# Reading a minibinder's interface with a Brevundimonas acyl-CoA transferase

The target is an acyl-CoA transferase from Brevundimonas, and the sequence used here may be just one domain of it.

Target sequence: MARHGEMVVQAVVAMAVAALPASKPERGAPWPERVGSGGKVIVQDGEPGEPEECFSPHAFTYRHTIPIEVFAPEGAVDRFAALDAMLTALSETHTQDISLGGLCMWSEIDAPSPDDIASASAGPVRAAILTLTAEYTTTRRLG

The starting minibinder, 90 residues long: MSKKEEARRLLEELEKAVEKGDDKEAKRLTNELLLLAREDEDIKVPIIPAELSREEALEIFKQRKKGVKKPRGFFVDFGKGKAWPFVAIN

Predicted starting complex, target first:
Amino acid sequence: MARHGEMVVQAVVAMAVAALPASKPERGAPWPERVGSGGKVIVQDGEPGEPEECFSPHAFTYRHTIPIEVFAPEGAVDRFAALDAMLTALSETHTQDISLGGLCMWSEIDAPSPDDIASASAGPVRAAILTLTAEYTTTRRLG
Amino acid sequence: MSKKEEARRLLEELEKAVEKGDDKEAKRLTNELLLLAREDEDIKVPIIPAELSREEALEIFKQRKKGVKKPRGFFVDFGKGKAWPFVAIN
Repeated sequence: MARHGEMVVQAVVAMAVAALPASKPERGAPWPERVGSGGKVIVQDGEPGEPEECFSPHAFTYRHTIPIEVFAPEGAVDRFAALDAMLTALSETHTQDISLGGLCMWSEIDAPSPDDIASASAGPVRAAILTLTAEYTTTRRLG
Repeated sequence: MSKKEEARRLLEELEKAVEKGDDKEAKRLTNELLLLAREDEDIKVPIIPAELSREEALEIFKQRKKGVKKPRGFFVDFGKGKAWPFVAIN
């Protein structure tokens, strides 16, 4: 069985898959050289940070920040609308399960930091980095 | 309807769903309560993993949310994990 923090990151990947299956979300992948017609989503492990420790019962509460990197399709007619459609899909999917399947007390996606990136073979690719914050409790410090 | 009145109604529905063993409905109702809690600080819905006992989970809730009126705890299988959603409405 995976550690609790690992299960949380896996649940974020699963949420991205449910929202944007054509983007074929990946865990920890490098920045893509090319972005296909479904766009691309990359979920990074992020930072669990230092937990808040409870001694009775012995438990640890993390506020884990998890970057979600979103890339609109390369060569999209309207790259701004394409990115916005992807962000909307993620938002709509996330709000249906903000506990990430009961793994978290709550989770929240902060406002994006959108930007254009250069493409090797097409015009600019519109991208954004979202930060998902998940608060969860584990029974072990390494959770 | 106020957010607190809506939360109390959802809490009653959650109790019924848990009594019937309807985890899908319990998950849906818990999520609706969580969404309300984002908008009203008087609504608390901590979800604590079932690896902790009910009493242990309640103790964590009390330490994190002091001064809340009698929280109501439930056992729910959310699919990815089994947990104790506790609901308190001040």

The site has two main parts. The target stretch from T95 to L103, mostly loop, faces the binder's second helix, its first strand and its loop around position 80. The target's S56 and P57, with nearby strand residues such as E52, M105, E135 and T137, face the binder's third helix and the loop before it.

All structures and binding outcomes here come from computer prediction, and none has been measured in an experiment. Each variant is made from, and compared with, the best design so far, called the reference. Replacements always refer to the binder.

## 1. Position 83

The binder's A83, in the third strand, only grazes the target's G102. What happens when A83S adds a hydroxyl?

The replacement is predicted to weaken binding and is dropped. The serine forms a hydrogen bond to the backbone of G102, and the binder's P46 meets target M105, but the binder's K80 loses its packing against target A11, G101 and L103. The new bond probably does not repay the disturbance next door.

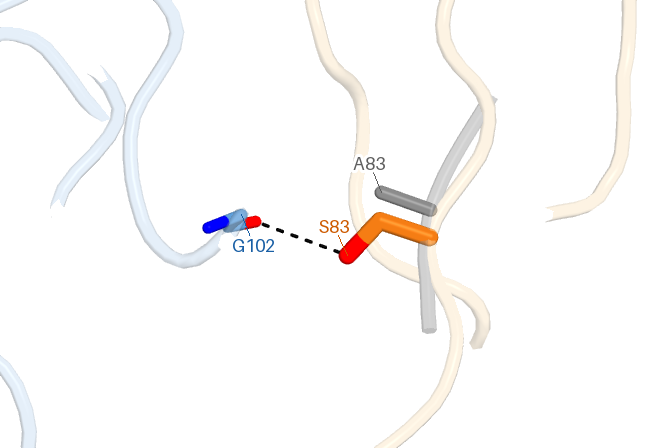
A83S beside target G102, with the old side chain gray, the new one orange and the target blue, as in all the close-ups. Each close-up shows one of several predicted models, with close polar atoms joined by dashes; the description keeps to bonds found in a majority of the models.

## 2. Position 78

The binder's loop residue F78 lies against target G101 and G102. How does F78I fare, trading a ring for a branched chain?

Predicted binding is improved, and this variant becomes the reference. Isoleucine covers the same glycines, while the binder's K27 and N31 gain packing against target D97 and Q96. The binder's K80 leaves target A11, and its G81 loses a backbone hydrogen bond to G101. Glycines leave the main chain exposed, and a compact hydrophobic group may sit more comfortably against it.

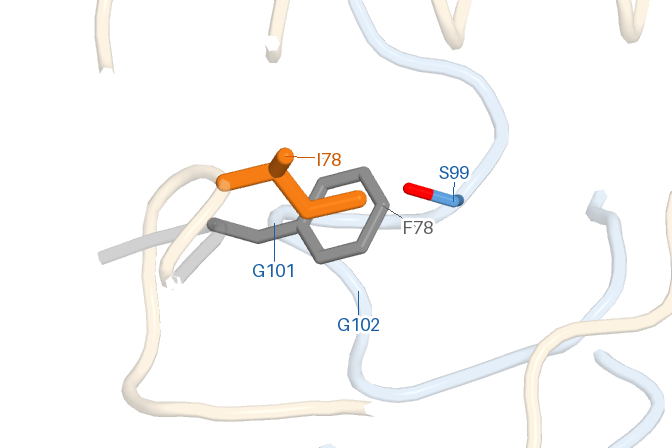
F78I with target S99, G101 and G102.

## 3. Position 47

In the binder's first strand, I47 touches target G102. I47V shortens it by one carbon. How much does that matter?

It is predicted to weaken binding sharply, so isoleucine stays. The variant has no reliable bound arrangement from which to read contacts. Valine may leave the strand too loosely seated in this particular design, though that is only a guess.

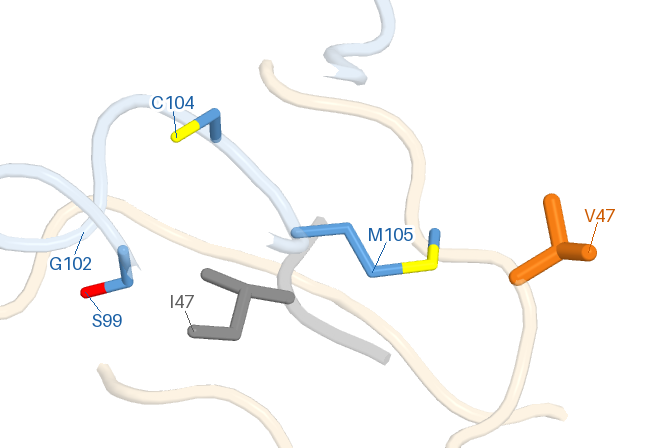
I47V laid onto the reference's pose, with target S99, G102, C104 and M105.

## 4. Position 81

The binder's loop residue G81 just brushes target G101. What does a long, charged side chain do here, in G81K?

Predicted binding is greatly reduced, with no trustworthy placement on the target, and the glycine is kept. Glycine allows backbone angles that other residues resist, so the loop may depend on it for its shape.

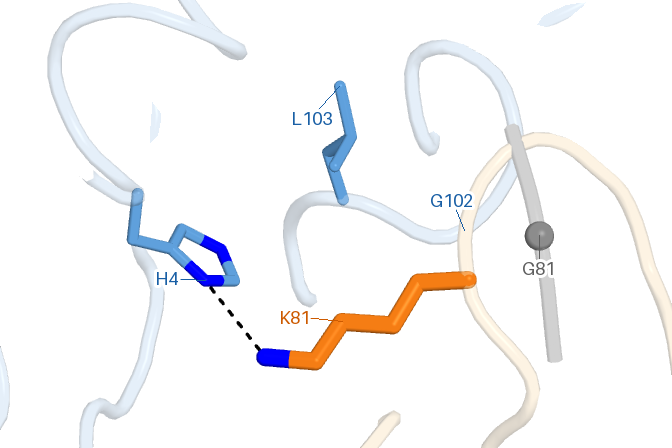
G81K with target H4, G102 and L103.

## 5. Position 31

From the second helix, the binder's N31 hydrogen-bonds to the backbone of target T95, Q96 and I98 and rests against Q96 and D97. What follows from the hydrophobic replacement N31I?

The variant is predicted to bind far worse and is set aside. Its position on the target is uncertain, but the chemistry suggests a cause: isoleucine has no amide with which to satisfy those backbone groups.

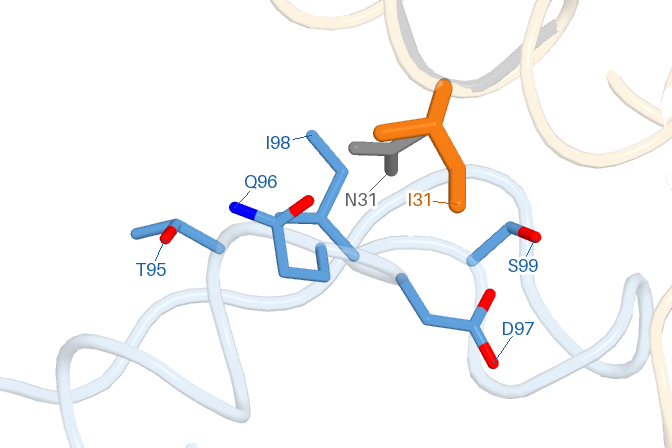
N31I laid onto the reference's pose, with target T95 through S99.

## 6. Position 46

The binder's P46, in the first strand, makes only glancing contact with target M105. What is the effect of P46L?

It is predicted to boost binding, and the reference now carries F78I/P46L. Leucine settles against M105, the binder's I47 reaches that methionine too, and the binder's I60 meets target C54. A longer hydrophobic side chain suits methionine's flexible, nonpolar one, and removing proline may also relax the strand.

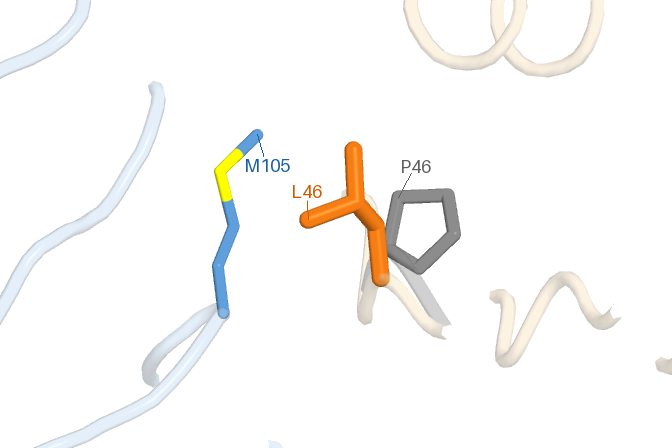
P46L with target M105.

## 7. Positions 56, 59, 64 and 80

In the binder's third helix, E56 and E59 lean on target P57, while R64 forms salt bridges with target E52 and E135 and touches T61 and M105. The binder's K80 lies along target G101 and L103, with a backbone hydrogen bond to G101. What do E56D/E59N/R64W/K80E do together?

They are predicted to diminish binding severely, leaving no dependable model of the complex, and none is kept. Tryptophan cannot replace arginine's charge pairing, which makes R64W a suspect, but the effects cannot be separated.

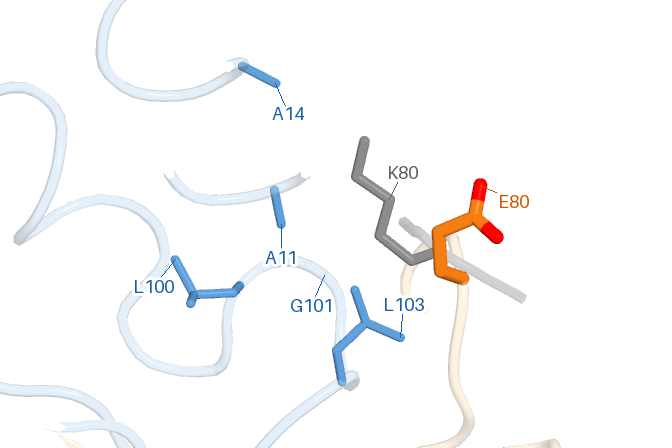
K80E with target A11, A14, L100, G101 and L103.

## 8. Position 81

The binder's G81 still sits at the edge of target G101. How does G81Q, with its neutral amide, compare with the reference?

Predicted binding is reduced, so glycine remains. Q81 hydrogen-bonds to the backbone of target G101 and G102 and touches G102 and L103. Elsewhere, the binder's K27 loses its salt bridge to target D97, and its L52 leaves target P57. Accommodating a side chain here seems to shift the binder, so that local gains come with distant losses.

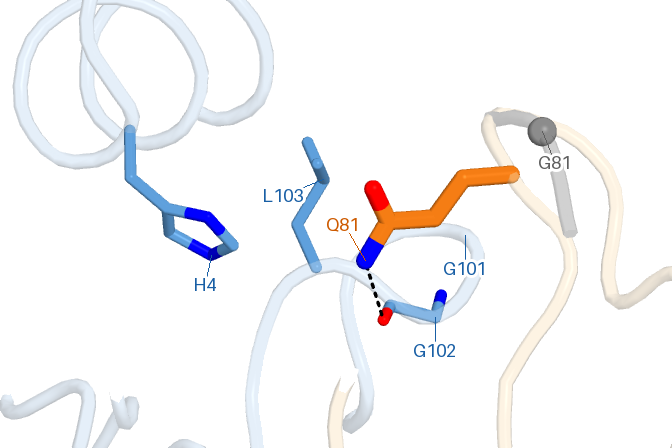
G81Q with target H4, G101, G102 and L103.

## 9. Position 63

The binder's Q63, in the third helix, makes a hydrogen bond to the backbone of target S56. Where does Q63P leave the design?

It is predicted to bind much worse, with no convincing docked structure, and is discarded. Proline cannot make that bond, and it also tends to break helices. Damage to the helix may matter more than the missing contact.

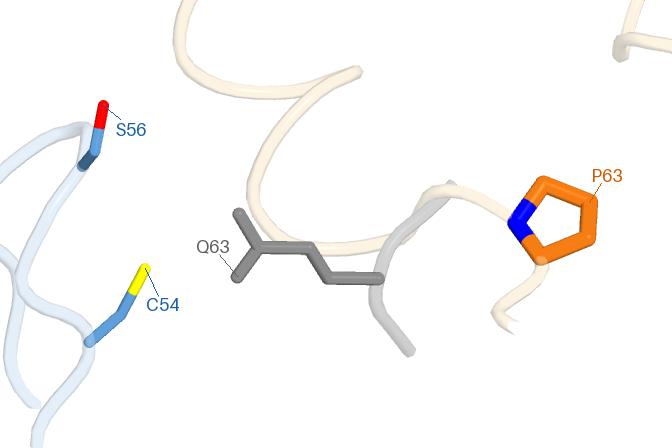
Q63P laid onto the reference's pose, with target C54 and S56.

## 10. Position 56

The binder's E56 rests against the nonpolar ring of target P57. How does leucine compare, in E56L?

The replacement is predicted to weaken binding greatly and is not kept. Leucine still touches P57, but the binder's L52 loses that proline, I60 loses target C54, and K27 loses packing against target D97. These changes hint at a shifted fit without really explaining so large a drop.

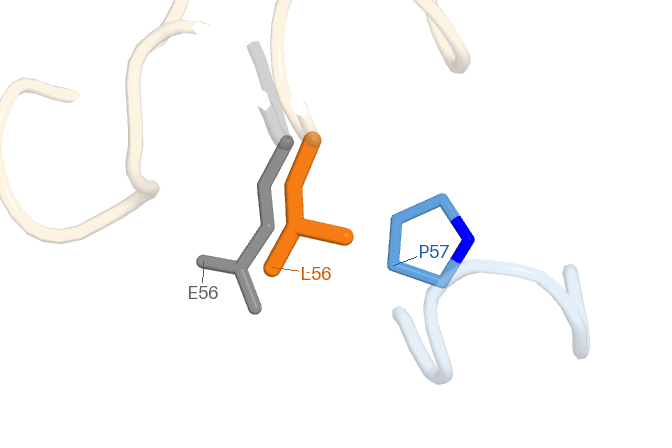
E56L with target P57.

## 11. Position 31

The reference now includes P46L, and its N31 still bonds to the backbone of target T95, Q96 and I98. What does N31I do in this setting?

Again predicted binding is greatly reduced, and asparagine stays. This time the contacts can be read: I31 touches target D97 but makes none of the hydrogen bonds, and the binder's I47 and R64 both leave target M105. New contacts from the binder's R38 and E51, to target W106 and T139, apparently cannot replace the polar anchor.

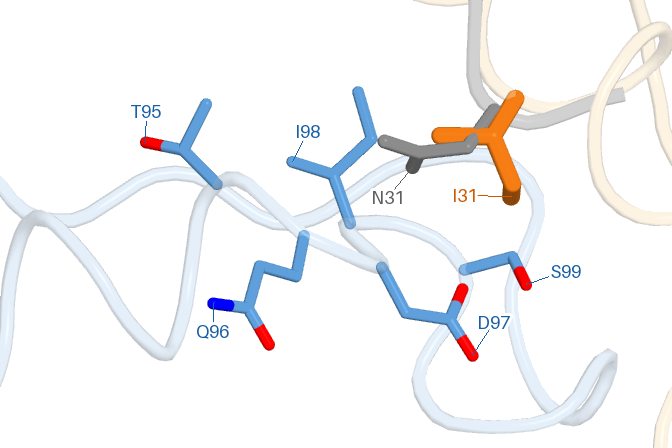
N31I with target T95 through S99.

## 12. Positions 38, 47, 52 and 59

The binder's R38, in the second helix, forms a salt bridge with target E108. Its I47 touches target G102 and M105, its L52 touches target P57 and T139, and its E59 touches P57. What comes of R38L/I47F/L52A/E59D?

The combination is predicted to bind far worse and is dropped, with no credible pose to inspect. It removes a charge pair, enlarges a strand residue and shortens both side chains near P57. Any of these could contribute.

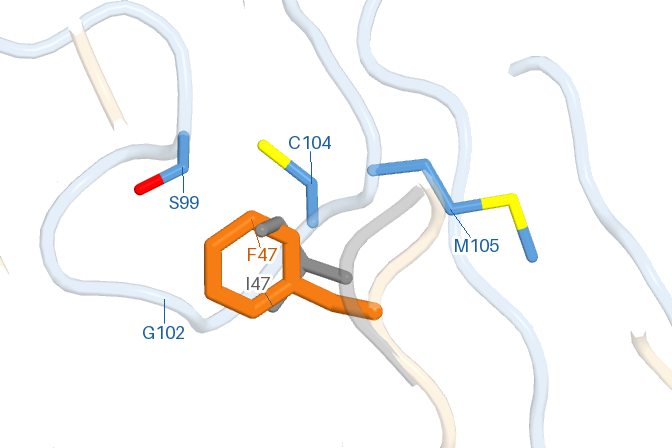
I47F with target S99, G102, C104 and M105.

## 13. Position 60

The binder's I60, in the third helix, sits against target C54 and P57. Does it matter that I60L moves the side chain's branch?

Predicted binding is essentially unchanged, and the reference keeps isoleucine. Leucine holds the same partners and adds target T137. The binder's E59 gains a hydrogen bond to target S56 as Q63 loses its own. This spot seems to accept either shape of medium-sized hydrophobic residue.

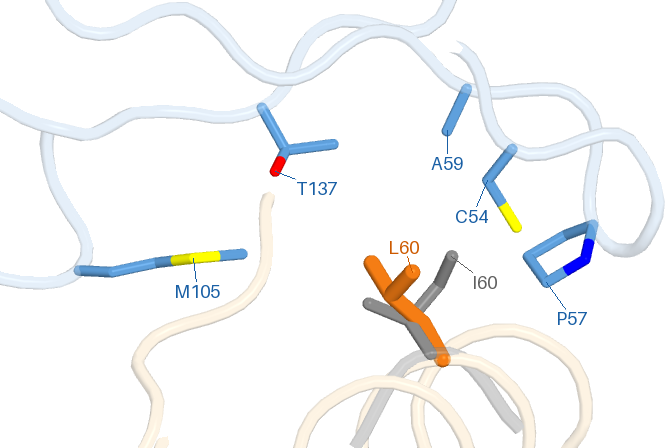
I60L with target C54, P57, A59, M105 and T137.

## 14. Position 31

N31A puts a small, helix-friendly residue in place of the binder asparagine that bonds to the target's T95, Q96 and I98 backbone. What is the result?

It is predicted to diminish binding heavily and is rejected. Alanine touches target D97, but the hydrogen bonds vanish, as does the salt bridge from the binder's K27 to D97. Since both a small and a bulky nonpolar residue fare badly, the missing amide is a likelier cause than crowding.

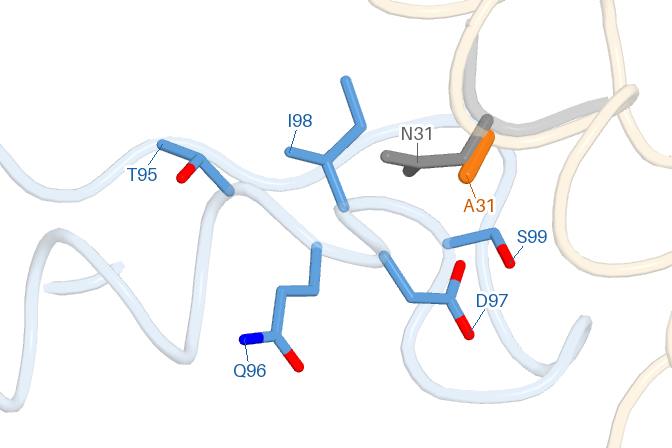
N31A with target T95 through S99.

## 15. Position 35

One helical turn along, the binder's L35 contacts target I98. What does an aromatic ring change, in L35F?

The variant is predicted to bind about as well as the reference, which retains leucine. Phenylalanine keeps I98 and also reaches target T95. There appears to be room for a larger hydrophobic group, but little reward for it.

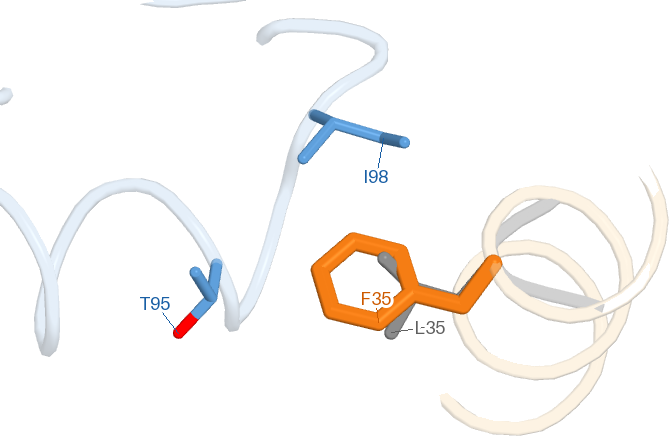
L35F with target T95 and I98.

## 16. Positions 51, 52, 60 and 83

The binder's E51 skims target T139, and its L52 touches T139 and P57. Its I60 meets target C54 and P57, and its A83 now lies against target G102. How does E51D/L52V/I60W/A83G fare?

Predicted binding is drastically reduced, the bound arrangement is unresolved, and nothing is carried forward. Tryptophan may crowd the space by P57 while the shorter side chains give up contact, but no single replacement can be blamed.

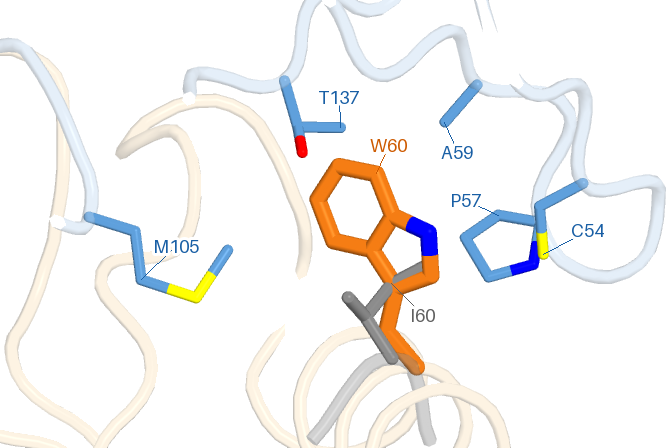
I60W with target C54, P57, A59, M105 and T137.

## 17. Position 47

The binder's I47 lies against target G102 and M105. What does I47F do on its own?

It is predicted to weaken binding substantially, and the reference stands. The ring touches target S99 and G102 but not M105. The binder's R64 also loses M105, and K80 loses packing against target G101. Phenylalanine is probably too bulky here, which could also have contributed to the result for variant 12.

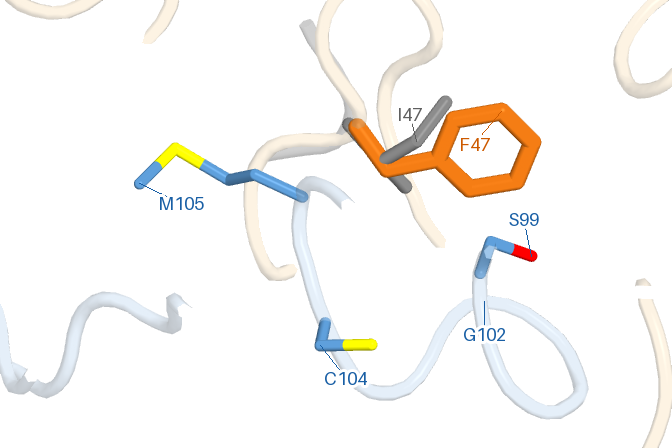
I47F with target S99, G102, C104 and M105.

## 18. Positions 47, 52, 70 and 80

In the reference, the binder's I47 touches target G102 and M105, and its L52 touches target P57 and T139. Its loop residue K70 has no lasting target contact, while K80 runs along target G101 and L103. What is the outcome of I47V/L52F/K70N/K80R?

The set is predicted to strengthen binding and becomes the reference. The binder's V47 touches target S99 and G102. Its F52 leaves P57 and spreads across target A59, T137, T138 and T139. Its R80 keeps lysine's contacts and adds target A11, while N70 still has no steady partner. The binder's P49 also reaches target H4, and R38 bonds to the backbone of target S107, although I60 loses target C54.

The broader reach of F52 and R80 is a plausible explanation, but neither is tested alone. I47V by itself fares very badly in variant 3, so its effect seems to depend on its surroundings, which now include L46 as well.

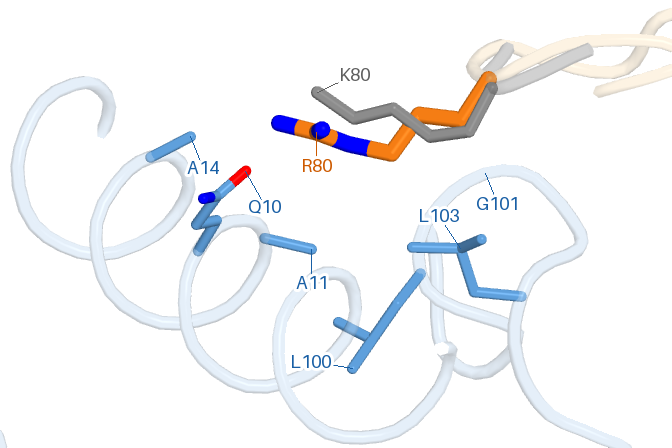
K80R with target Q10, A11, A14, L100, G101 and L103.

## 19. Position 78

The binder's I78 covers target G101 and G102. I78T keeps the branching and introduces a hydroxyl. How does that trade play out?

The variant is predicted to bind worse, so isoleucine stays. Threonine touches G101 and hydrogen-bonds to its backbone, but gives up G102. The binder's A83 loses G102 too, and R80 and R38 lose their bonds to the backbone of target G101 and S107. Nonpolar cover over both glycines seems more valuable than the added hydrogen bond.

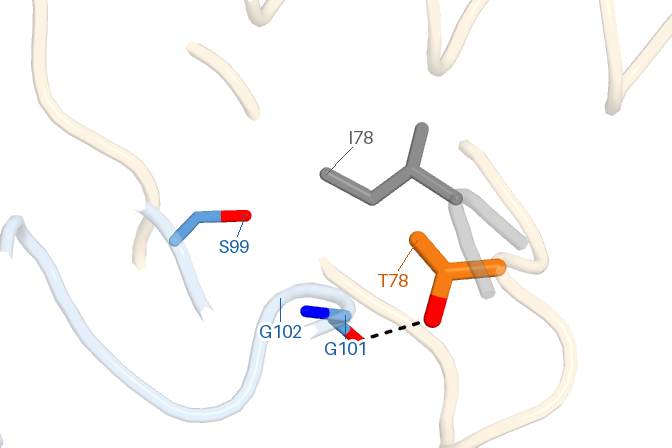
I78T with target S99, G101 and G102.

## What this target wants from a binder

The best design overall is variant 18, carrying P46L/I47V/L52F/K70N/F78I/K80R. It is predicted to bind far better than the starting design, and its interface is modelled with confidence.

Final sequence: MSKKEEARRLLEELEKAVEKGDDKEAKRLTNELLLLAREDEDIKVLVIPAEFSREEALEIFKQRKKGVKNPRGFFVDIGRGKAWPFVAIN

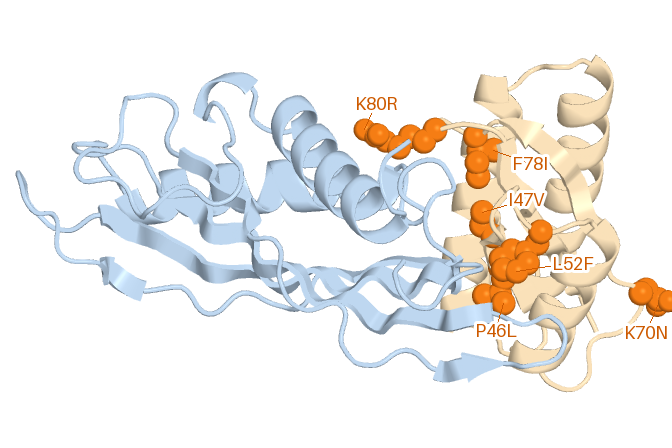
The whole final complex, with the target pale blue, the binder pale orange and the side chains that differ from the start as orange spheres.

Along the target's T95 to I98 stretch, the predictions favor asparagine at binder position 31 to hydrogen-bond with the backbone. Around it, the binder's K27 pairs with target D97, and L34 and L35 cover target I98, with phenylalanine also tolerated at 35.

At the target's G101 and G102, they favor compact nonpolar side chains: isoleucine at binder position 78, alanine at 83, and isoleucine or, in the final setting, valine at 47. Glycine is preferred at 81. The binder's R80 lies along this same target loop, and its L46 gives target M105 a hydrophobic partner.

On the other side, the favored design lays the binder's F52 across target T137 to T139 and pairs its R64 with target E52 and E135, though neither contribution is isolated. Beside target P57, the predictions prefer glutamate to leucine at binder position 56 and accept isoleucine or leucine at 60.

In the binder, they argue against nonpolar residues at 31, an aromatic ring at 47, long side chains at 81 and proline at 63. They also discourage hydroxyls at 78 and 83, where a new hydrogen bond to the target's glycines comes with lost contacts nearby.